# Exploring a minibinder's interface with a sulfur carrier protein

The starting design is an 82-residue minibinder that lays its first two helices against its target, the molybdopterin synthase sulfur carrier subunit from Gammaproteobacteria.

Target sequence: MIRVFLPSQLDDYTDRVRELEMELSAEEGKLLVLADVIAELERRYKGVAFRIVDEHGNIRRHIAMFVGDTMVRTLDAPLTGNSRVQIVGALSGG

Starting design: PPPRSPEERRELLALARSIIKYAAEEDPEEGAAILAEFVRENEVSREEKREILRVVREEVRDPELAREVARTVDEAYLEMLQ

The two are predicted to dock like this:
């Protein structure tokens, strides 16, 4: 189970869900990456991915994403089926 | 509000350290802004703020930058109390 923690600025897209779990697995010999988590978020919550990643696949300014306790700057960041992902936002919110 | 468990506190501080290292090594202004939001979103305690400030002093070699990052943390904490 991947545990995902979301910032309050996404509340309108997630119906105020701030913590969720995902069962993601890669085929043999392949790696799960952060992009897989973002794709599953968008599948569950239409429109949420664009709030945190732009159309070019870049993490937006003042959004920080962590895998475990390591900040990552690209969606290629590897993770496992038990990883913890945290998304922290500083975009206008409220 | 109830305090975090020791394990939760360690995890919180590990994340804070990662943000502080980013501020020190990559982009000071962006890192400070992310750290301030981190303090607010996690509603850090007075003790946790103290520990975060200790990490700032450990990780940020430039004393002027360290003071600026610390000020940002203090301001975020005070805003959170209101």
């Amino acid at each position: 189970m991947i545990r995902v923690f979301l910032p309050s600025q996404l509340d309108d897209y997630t119906d105020r869900v701030r913590e969720l779990e995902m069962e993601l697995s890669a085929e043999e010999g392949k790696l799960l990456v952060l992009a897989d988590v973002i794709a599953e978020l968008e599948r569950r919550y239409k429109g949420v991915a664009f709030r945190i990643v732009d159309e070019h696949g870049n993490i937006r300014r003042h959004i920080a994403m962590f895998v475990g306790d390591t900040m990552v700057r690209t969606l290629d960041a590897p993770l496992t089926g038990n990883s913890r992902v945290q998304i922290v936002g500083a975009l206008s919110g409220g | 509000p109830p305090p975090r468990s020791p394990e939760e506190r360690r995890e919180l501080l590990a994340l804070a350290r990662s943000i502080i290292k980013y501020a020190a090594e990559e982009d000071p202004e962006e890192g400070a802004a992310i750290l301030a939001e981190f303090v607010r979103e996690n509603e850090v305690s007075r003790e946790e703020k103290r520990e975060i400030l200790r990490v700032v002093r450990e990780e940020v070699r430039d004393p002027e930058l360290a003071r600026e990052v610390a000020r940002t943390v203090d301001e975020a904490y005070l805003e959170m109390l209101q």

On the binder's first helix, Leu15 and Ile19 cover target Phe66, Tyr22 rests on target Met71, and Glu11 pairs with target Arg84. On the second, Ile34 and Phe38 meet target Ala64 and Val88. All structures and binding outcomes here are computational estimates, and none has been measured.

Each variant is compared with the parent sequence, the best design up to that point. Mutations are always in the binder.

## Glycine in place of Ala36

Q: Is the variant with glycine in place of Ala36 a stronger or weaker binder than the parent sequence?

A: Neither, it is predicted to be about on par. Position 36, on the second helix, makes no lasting target contact with either residue. Alanine stays.

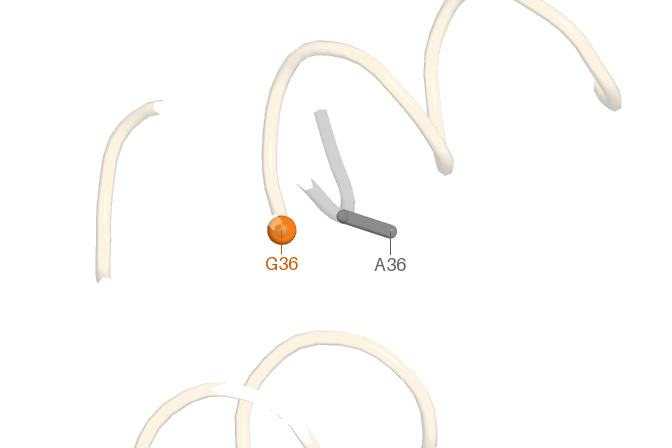
Glycine in place of Ala36, with the old side chain gray and the new residue orange; target residues, blue in close-ups, are too distant to appear. Here and below, any dashes link polar atoms that lie close in one sampled model; the text goes by what most predictions agree on, which may be fewer bonds.

## Lysine in place of Glu11

Q: With lysine in place of Glu11, does the variant bind less or more avidly?

A: About equally avidly, by prediction. Reversing the charge removes the salt bridge to target Arg84, which suggests that this pair contributes little. Glutamate stays.

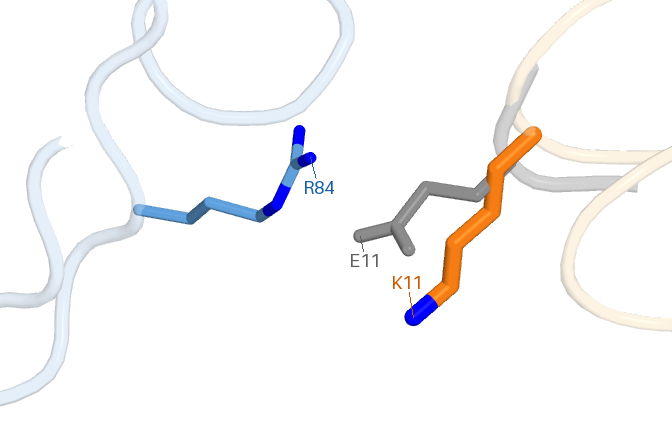
Lysine in place of Glu11, with target Arg84.

## Alanine in place of Glu30, glutamine in place of Glu41

Q: Does binding get worse or better with alanine in place of Glu30 and glutamine in place of Glu41?

A: Far better, the prediction says. On the second helix, position 30 trades a salt bridge with target Arg73 for packing against target Arg61. Position 41 leaves target Ser8, its hydrogen-bond partner, for target Pro7. Binder Glu26 now pairs with target Arg73, and binder Ile19 reaches target Met71.

Shedding two charges may make this helix easier to bury, though neither mutation can be credited alone. Both enter the parent sequence.

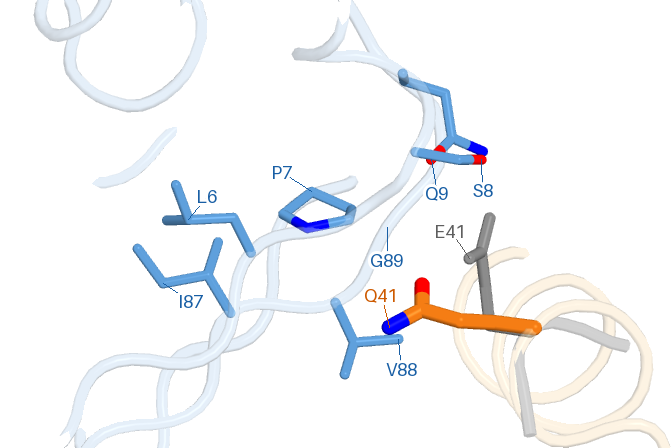
Glutamine in place of Glu41, with target residues including Pro7, Ser8 and Ile87.

## Leucine in place of Arg4

Q: Is leucine in place of Arg4 harmful or helpful?

A: Harmful to predicted binding. Neither residue holds onto the target from this loop. Binder Ile19 loses touch with target Met71, but the contacts do not explain why. Arginine stays.

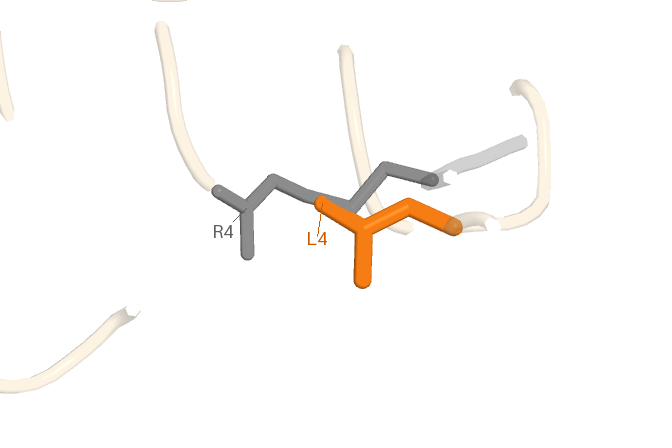
Leucine in place of Arg4, with no target residue near enough to draw.

## Tryptophan in place of Gln41

Q: Does tryptophan in place of Gln41 render the binder less effective?

A: Yes, less effective as modelled. Glutamine lies against target Pro7, whereas tryptophan meets target Arg18. The bulky ring may not fit where glutamine sits, and it is not kept.

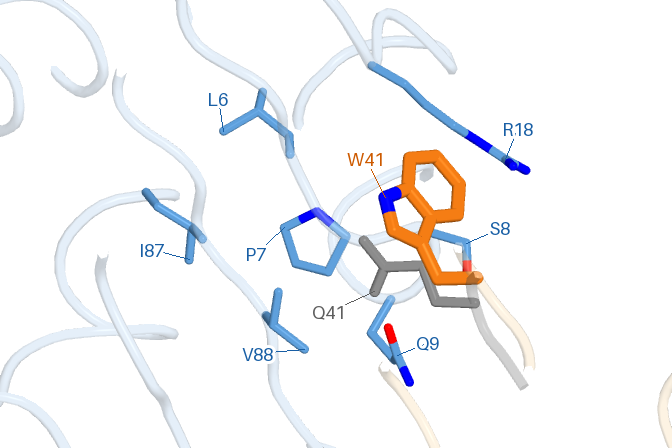
Tryptophan in place of Gln41, with target residues including Pro7 and Arg18.

## Lysine in place of Phe38

Q: Does lysine in place of Phe38 help, hurt or make no difference?

A: It hurts predicted binding badly. Packing against target Val88 gives way to a hydrogen bond with target Gln86. Binder Glu37 also loses its hydrogen bond to target Gln9, and binder Gln41 leaves target Pro7. A charged group seems a poor substitute for a ring covering a nonpolar side chain. Phenylalanine stays.

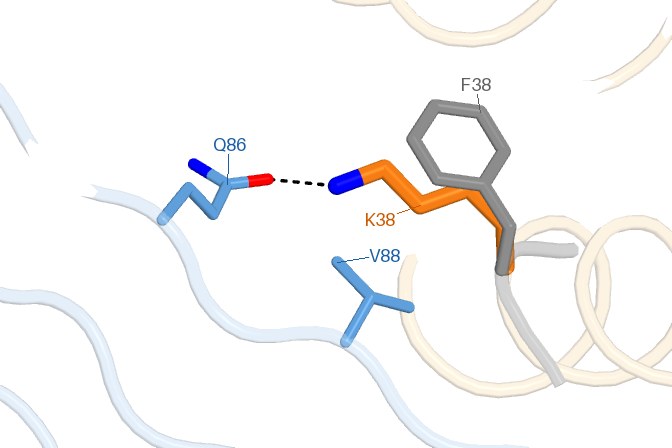
Lysine in place of Phe38, with target Gln86 and Val88.

## Leucine in place of Ala30, tyrosine in place of Phe38

Q: Is the variant with leucine in place of Ala30 and tyrosine in place of Phe38 a stronger or weaker binder?

A: Neither, its computed binding is about level. Leucine still touches target Arg61, and tyrosine covers target Val88 while reaching target Gln86. Binder Gln41 gains a hydrogen bond to the backbone of target Leu6, but other contacts go, including binder Glu29's salt bridge to target Arg61. Gains and losses may cancel, and the parent sequence stands.

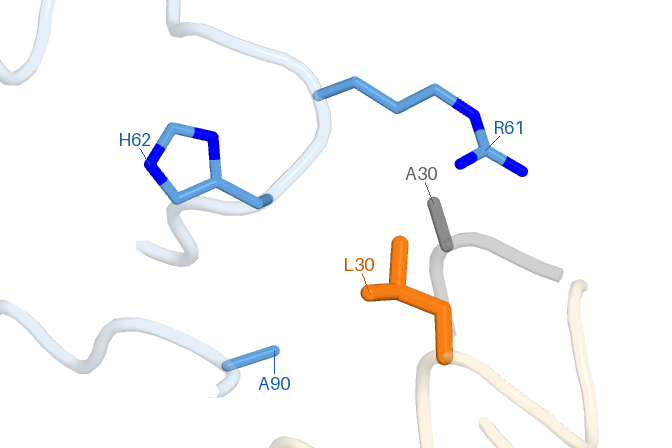
Leucine in place of Ala30, with target Arg61, His62 and Ala90.

## Glutamine in place of Asp27

Q: With glutamine in place of Asp27, does the variant bind less or more avidly?

A: Far less avidly, by prediction. From the loop between the two helices, aspartate forms a salt bridge with target Arg61. With neutral glutamine, the binder cannot be placed reliably on the target, suggesting that this charge pair anchors it. Aspartate stays.

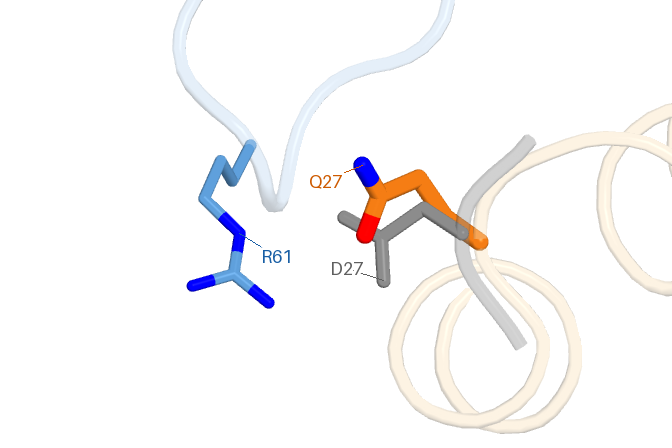
Glutamine in place of Asp27, with target Arg61.

## Alanine in place of Ser18, glutamate in place of Ala30

Q: Does binding get worse or better with alanine in place of Ser18 and glutamate in place of Ala30?

A: Worse, as modelled. On the first helix, position 18 swaps a hydrogen bond to the backbone of target Asp69 for contact with target Phe66. Glutamate bonds with target Arg61 and the backbone of target His62, while binder Glu29 loses its bridge to that arginine. The neighbouring acids may compete, though the two mutations' effects are not separated here. Neither is kept.

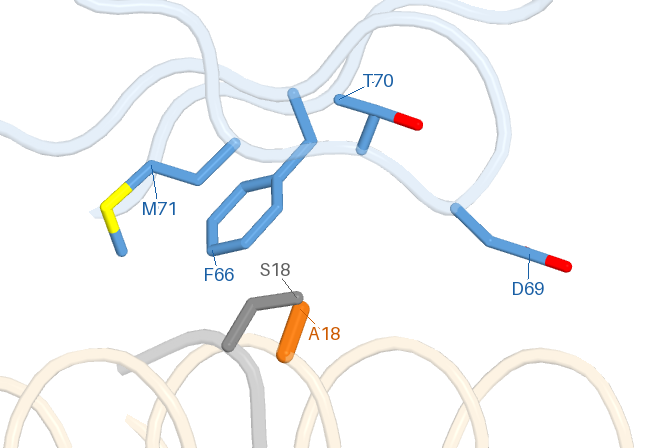
Alanine in place of Ser18, with target Phe66, Asp69, Thr70 and Met71.

## Arginine in place of Ser18, threonine in place of Ala30

Q: Are arginine in place of Ser18 and threonine in place of Ala30 harmful or helpful?

A: Very harmful to predicted binding. The parent's small residues sit against target Asp69 and Arg61, respectively, while the variant finds no dependable binding arrangement. Crowding at either site is plausible, but no contacts are available to confirm it. Both mutations are dropped.

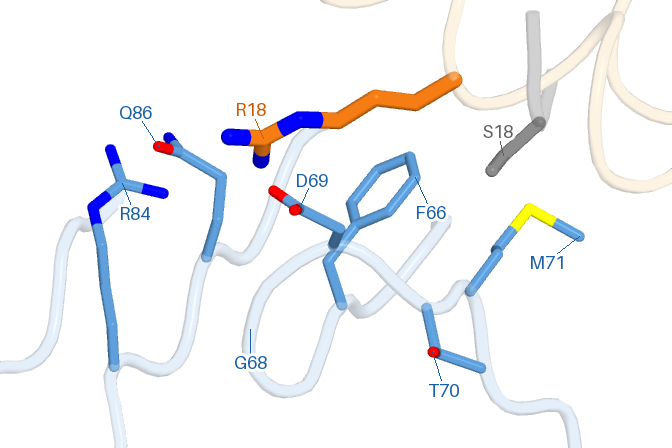
Arginine in place of Ser18, with target residues including Phe66, Asp69 and Met71.

## Serine in place of Glu37

Q: Does serine in place of Glu37 render the binder less effective?

A: No, it is expected to be about equally effective. From the second helix, glutamate hydrogen-bonds to target Gln9 and lies over target Gly89 and Ala90. Serine keeps the glycine contact and bonds to the alanine's backbone. That may offset the losses, which include binder Glu26's bridge to target Arg73. Glutamate stays.

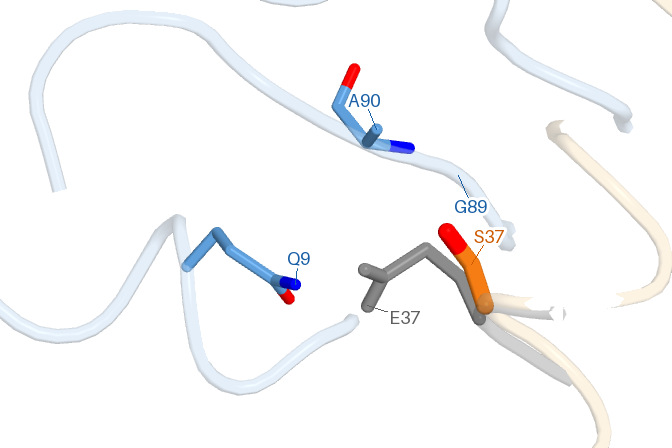
Serine in place of Glu37, with target Gln9, Gly89 and Ala90.

## Leucine in place of Tyr22

Q: Does leucine in place of Tyr22 help, hurt or make no difference?

A: It helps predicted binding greatly. Tyrosine rests on target Met71, yet leucine has no persistent target contact. Binder Ser18 now touches that methionine and binder Ile19 leaves it, while binder Ala14 and Ser18 lose contacts with target Asp69. Removing the ring may let the first helix settle differently, but the contacts alone do not explain the gain. Leucine joins the parent sequence.

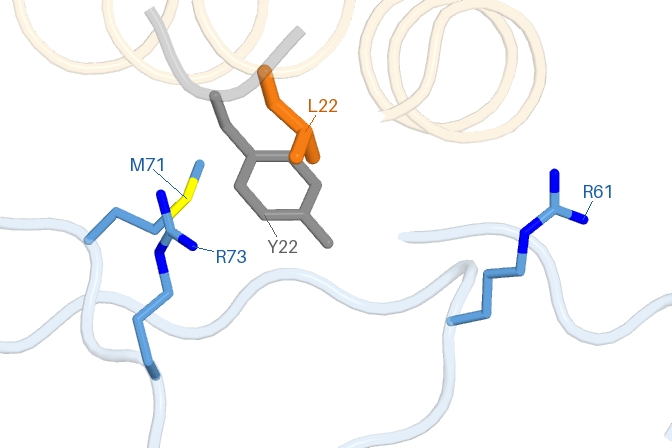
Leucine in place of Tyr22, with target Arg61, Met71 and Arg73.

## Lysine in place of Leu15

Q: Is the variant with lysine in place of Leu15 a stronger or weaker binder?

A: Stronger, by prediction. Lysine preserves leucine's packing against target Phe66 and Asp69 and adds a hydrogen bond to target Gln86. Binder Ile19 also regains target Met71. Lysine's carbon chain seems to do leucine's job while its charged tip finds a polar partner. The mutation is carried forward.

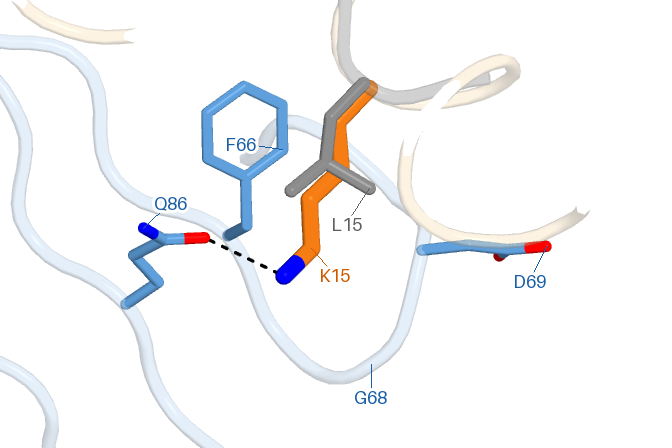
Lysine in place of Leu15, with target Phe66, Gly68, Asp69 and Gln86.

## Alanine in place of Ser18

Q: With alanine in place of Ser18 on its own, does the variant bind less or more avidly?

A: About equally avidly, as computed. Both residues touch target Met71, though binder Ile34 slips off target Val88. In this parent, serine already lacks its hydrogen bond to target Asp69, so its hydroxyl may be dispensable. Serine stays.

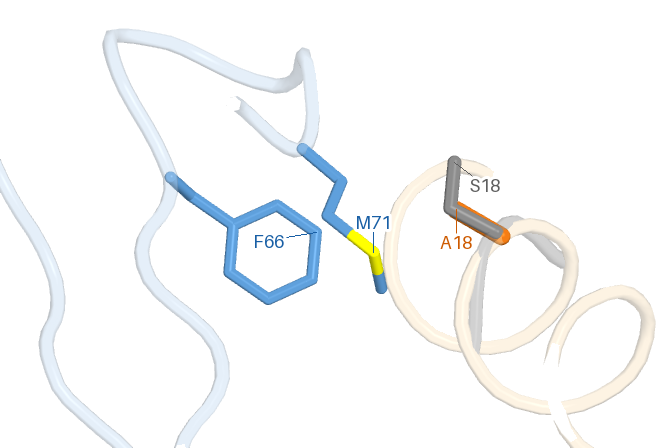
Alanine in place of Ser18, with target Phe66 and Met71.

## Glycine in place of Glu47

Q: Does binding get worse or better with glycine in place of Glu47?

A: Most likely neither, the prediction says. This position is on the third helix, and neither residue engages the target steadily. The parent sequence stands.

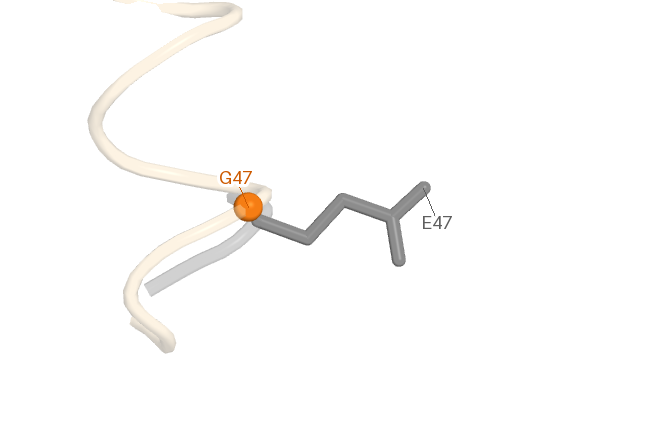
Glycine in place of Glu47, with no target residue near enough to draw.

## Tyrosine in place of Glu37

Q: Is tyrosine in place of Glu37 harmful or helpful?

A: Neither, as modelled. Tyrosine lies against target Gln9, Gly89 and Ala90 without glutamate's hydrogen bond, and binder Ile34 loses target Val88. As with serine, other contacts appear able to replace that bond. Glutamate stays.

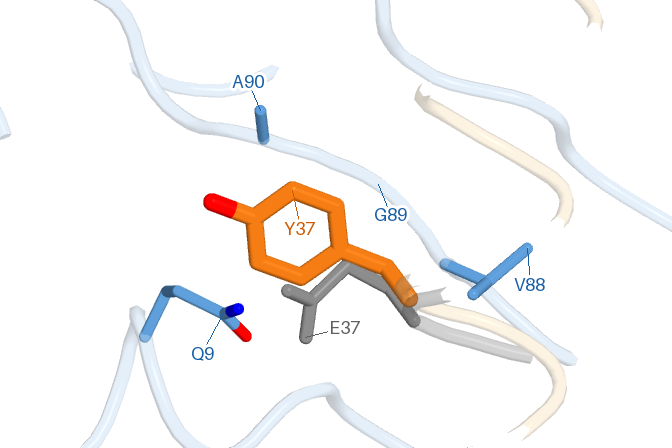
Tyrosine in place of Glu37, with target Gln9, Val88, Gly89 and Ala90.

## Lysine in place of both Ser18 and Glu37

Q: Does lysine in place of both Ser18 and Glu37 render the binder less effective?

A: Yes, it is predicted to be less effective. Binder Lys18 keeps target Met71 and adds a hydrogen bond to the backbone of target Asp69. Binder Lys37 touches target Gln9 and Gly89, but loses the hydrogen bond and the contact with target Ala90. Added positive charge may be unwelcome on this arginine-bearing surface, but either mutation could be responsible. Neither is kept.

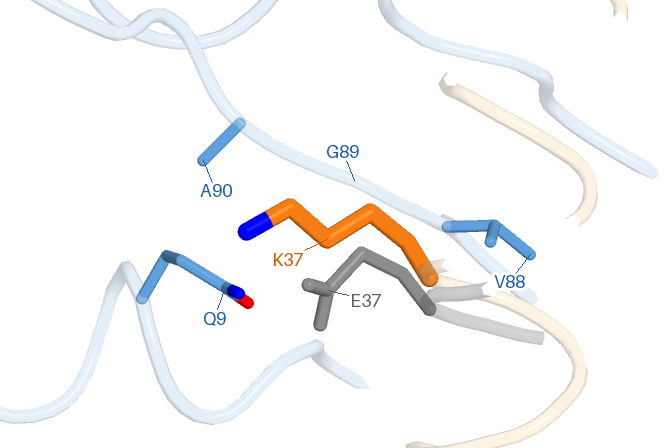
Lysine in place of Glu37, with target Gln9, Val88, Gly89 and Ala90.

## Leucine in place of Ile34

Q: Does leucine in place of Ile34 help, hurt or make no difference?

A: It makes little predicted difference. Both residues nestle against target His62, Ile63, Ala64 and Val88. Leucine adds target Ala90, while binder Glu37 loses its bond to target Gln9. This largely nonpolar patch seems to accept either shape. Isoleucine stays.

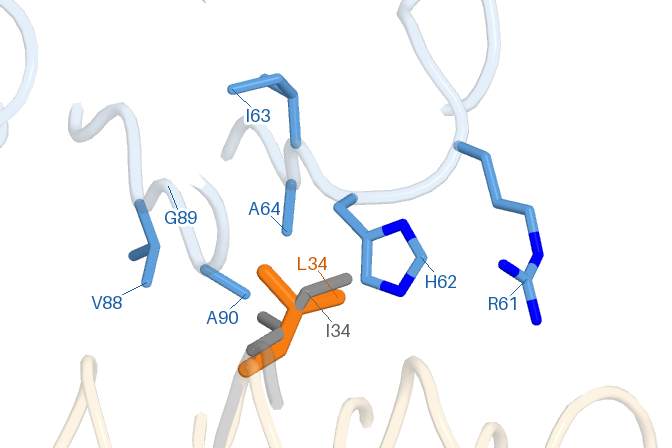
Leucine in place of Ile34, with target residues including His62, Ala64, Val88 and Ala90.

## Leucine in place of Ile19, isoleucine in place of Phe38

Q: Is the variant with leucine in place of Ile19 and isoleucine in place of Phe38 a stronger or weaker binder?

A: Far weaker, by prediction. Position 19 keeps target Phe66 but loses target Met71. Position 38 still touches target Val88, yet binder Glu37 loses its bond to target Gln9, and binder Gln41 lets go of target Pro7 and Ile87. Similar losses with lysine at 38 hint that a ring there supports its neighbours, although position 19 may share the blame. Neither mutation is kept.

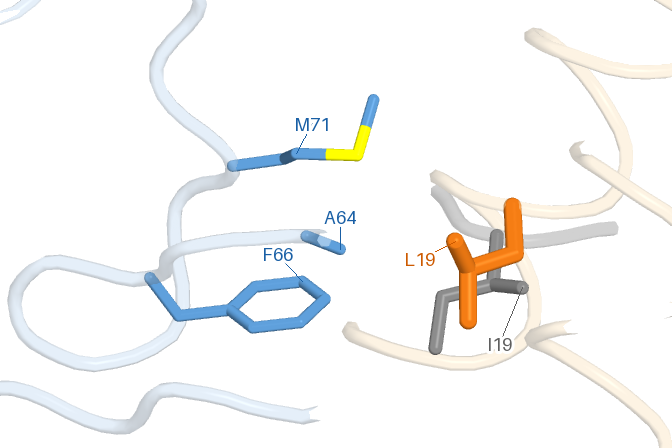
Leucine in place of Ile19, with target Ala64, Phe66 and Met71.

## The final design and what the target wants

The best design carries lysine in place of Leu15, leucine in place of Tyr22, alanine in place of Glu30 and glutamine in place of Glu41. It is predicted to bind far better than the start, with a confidently modelled interface.

Final design: PPPRSPEERRELLAKARSIIKLAAEEDPEAGAAILAEFVRQNEVSREEKREILRVVREEVRDPELAREVARTVDEAYLEMLQ

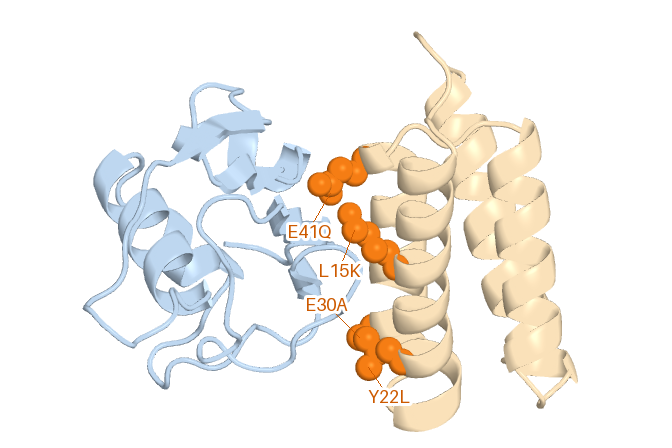
The final complex, with the target pale blue, the binder pale orange and the side chains that differ from the start as orange spheres.

On the binder's first helix, the predictions favor covering target Phe66 and Met71 with Ile19 and a small residue at 18. They prefer leucine to tyrosine at 22, and at 15 a lysine that both packs and bonds to target Gln86. In the following loop, they strongly favor keeping acidic Asp27 opposite target Arg61.

On the second helix, they favor Ala30 together with Gln41, isoleucine or leucine at 34, and an aromatic ring at 38 over target Val88. Binder positions 11, 36, 37 and 47 tolerate the single mutations tried.

The predictions argue against glutamine at 27, lysine at 38, tryptophan at 41 and leucine at 4. On the less certain evidence of paired mutations, they also discourage long, positively charged residues at 18, glutamate at 30, and leucine at 19 combined with isoleucine at 38.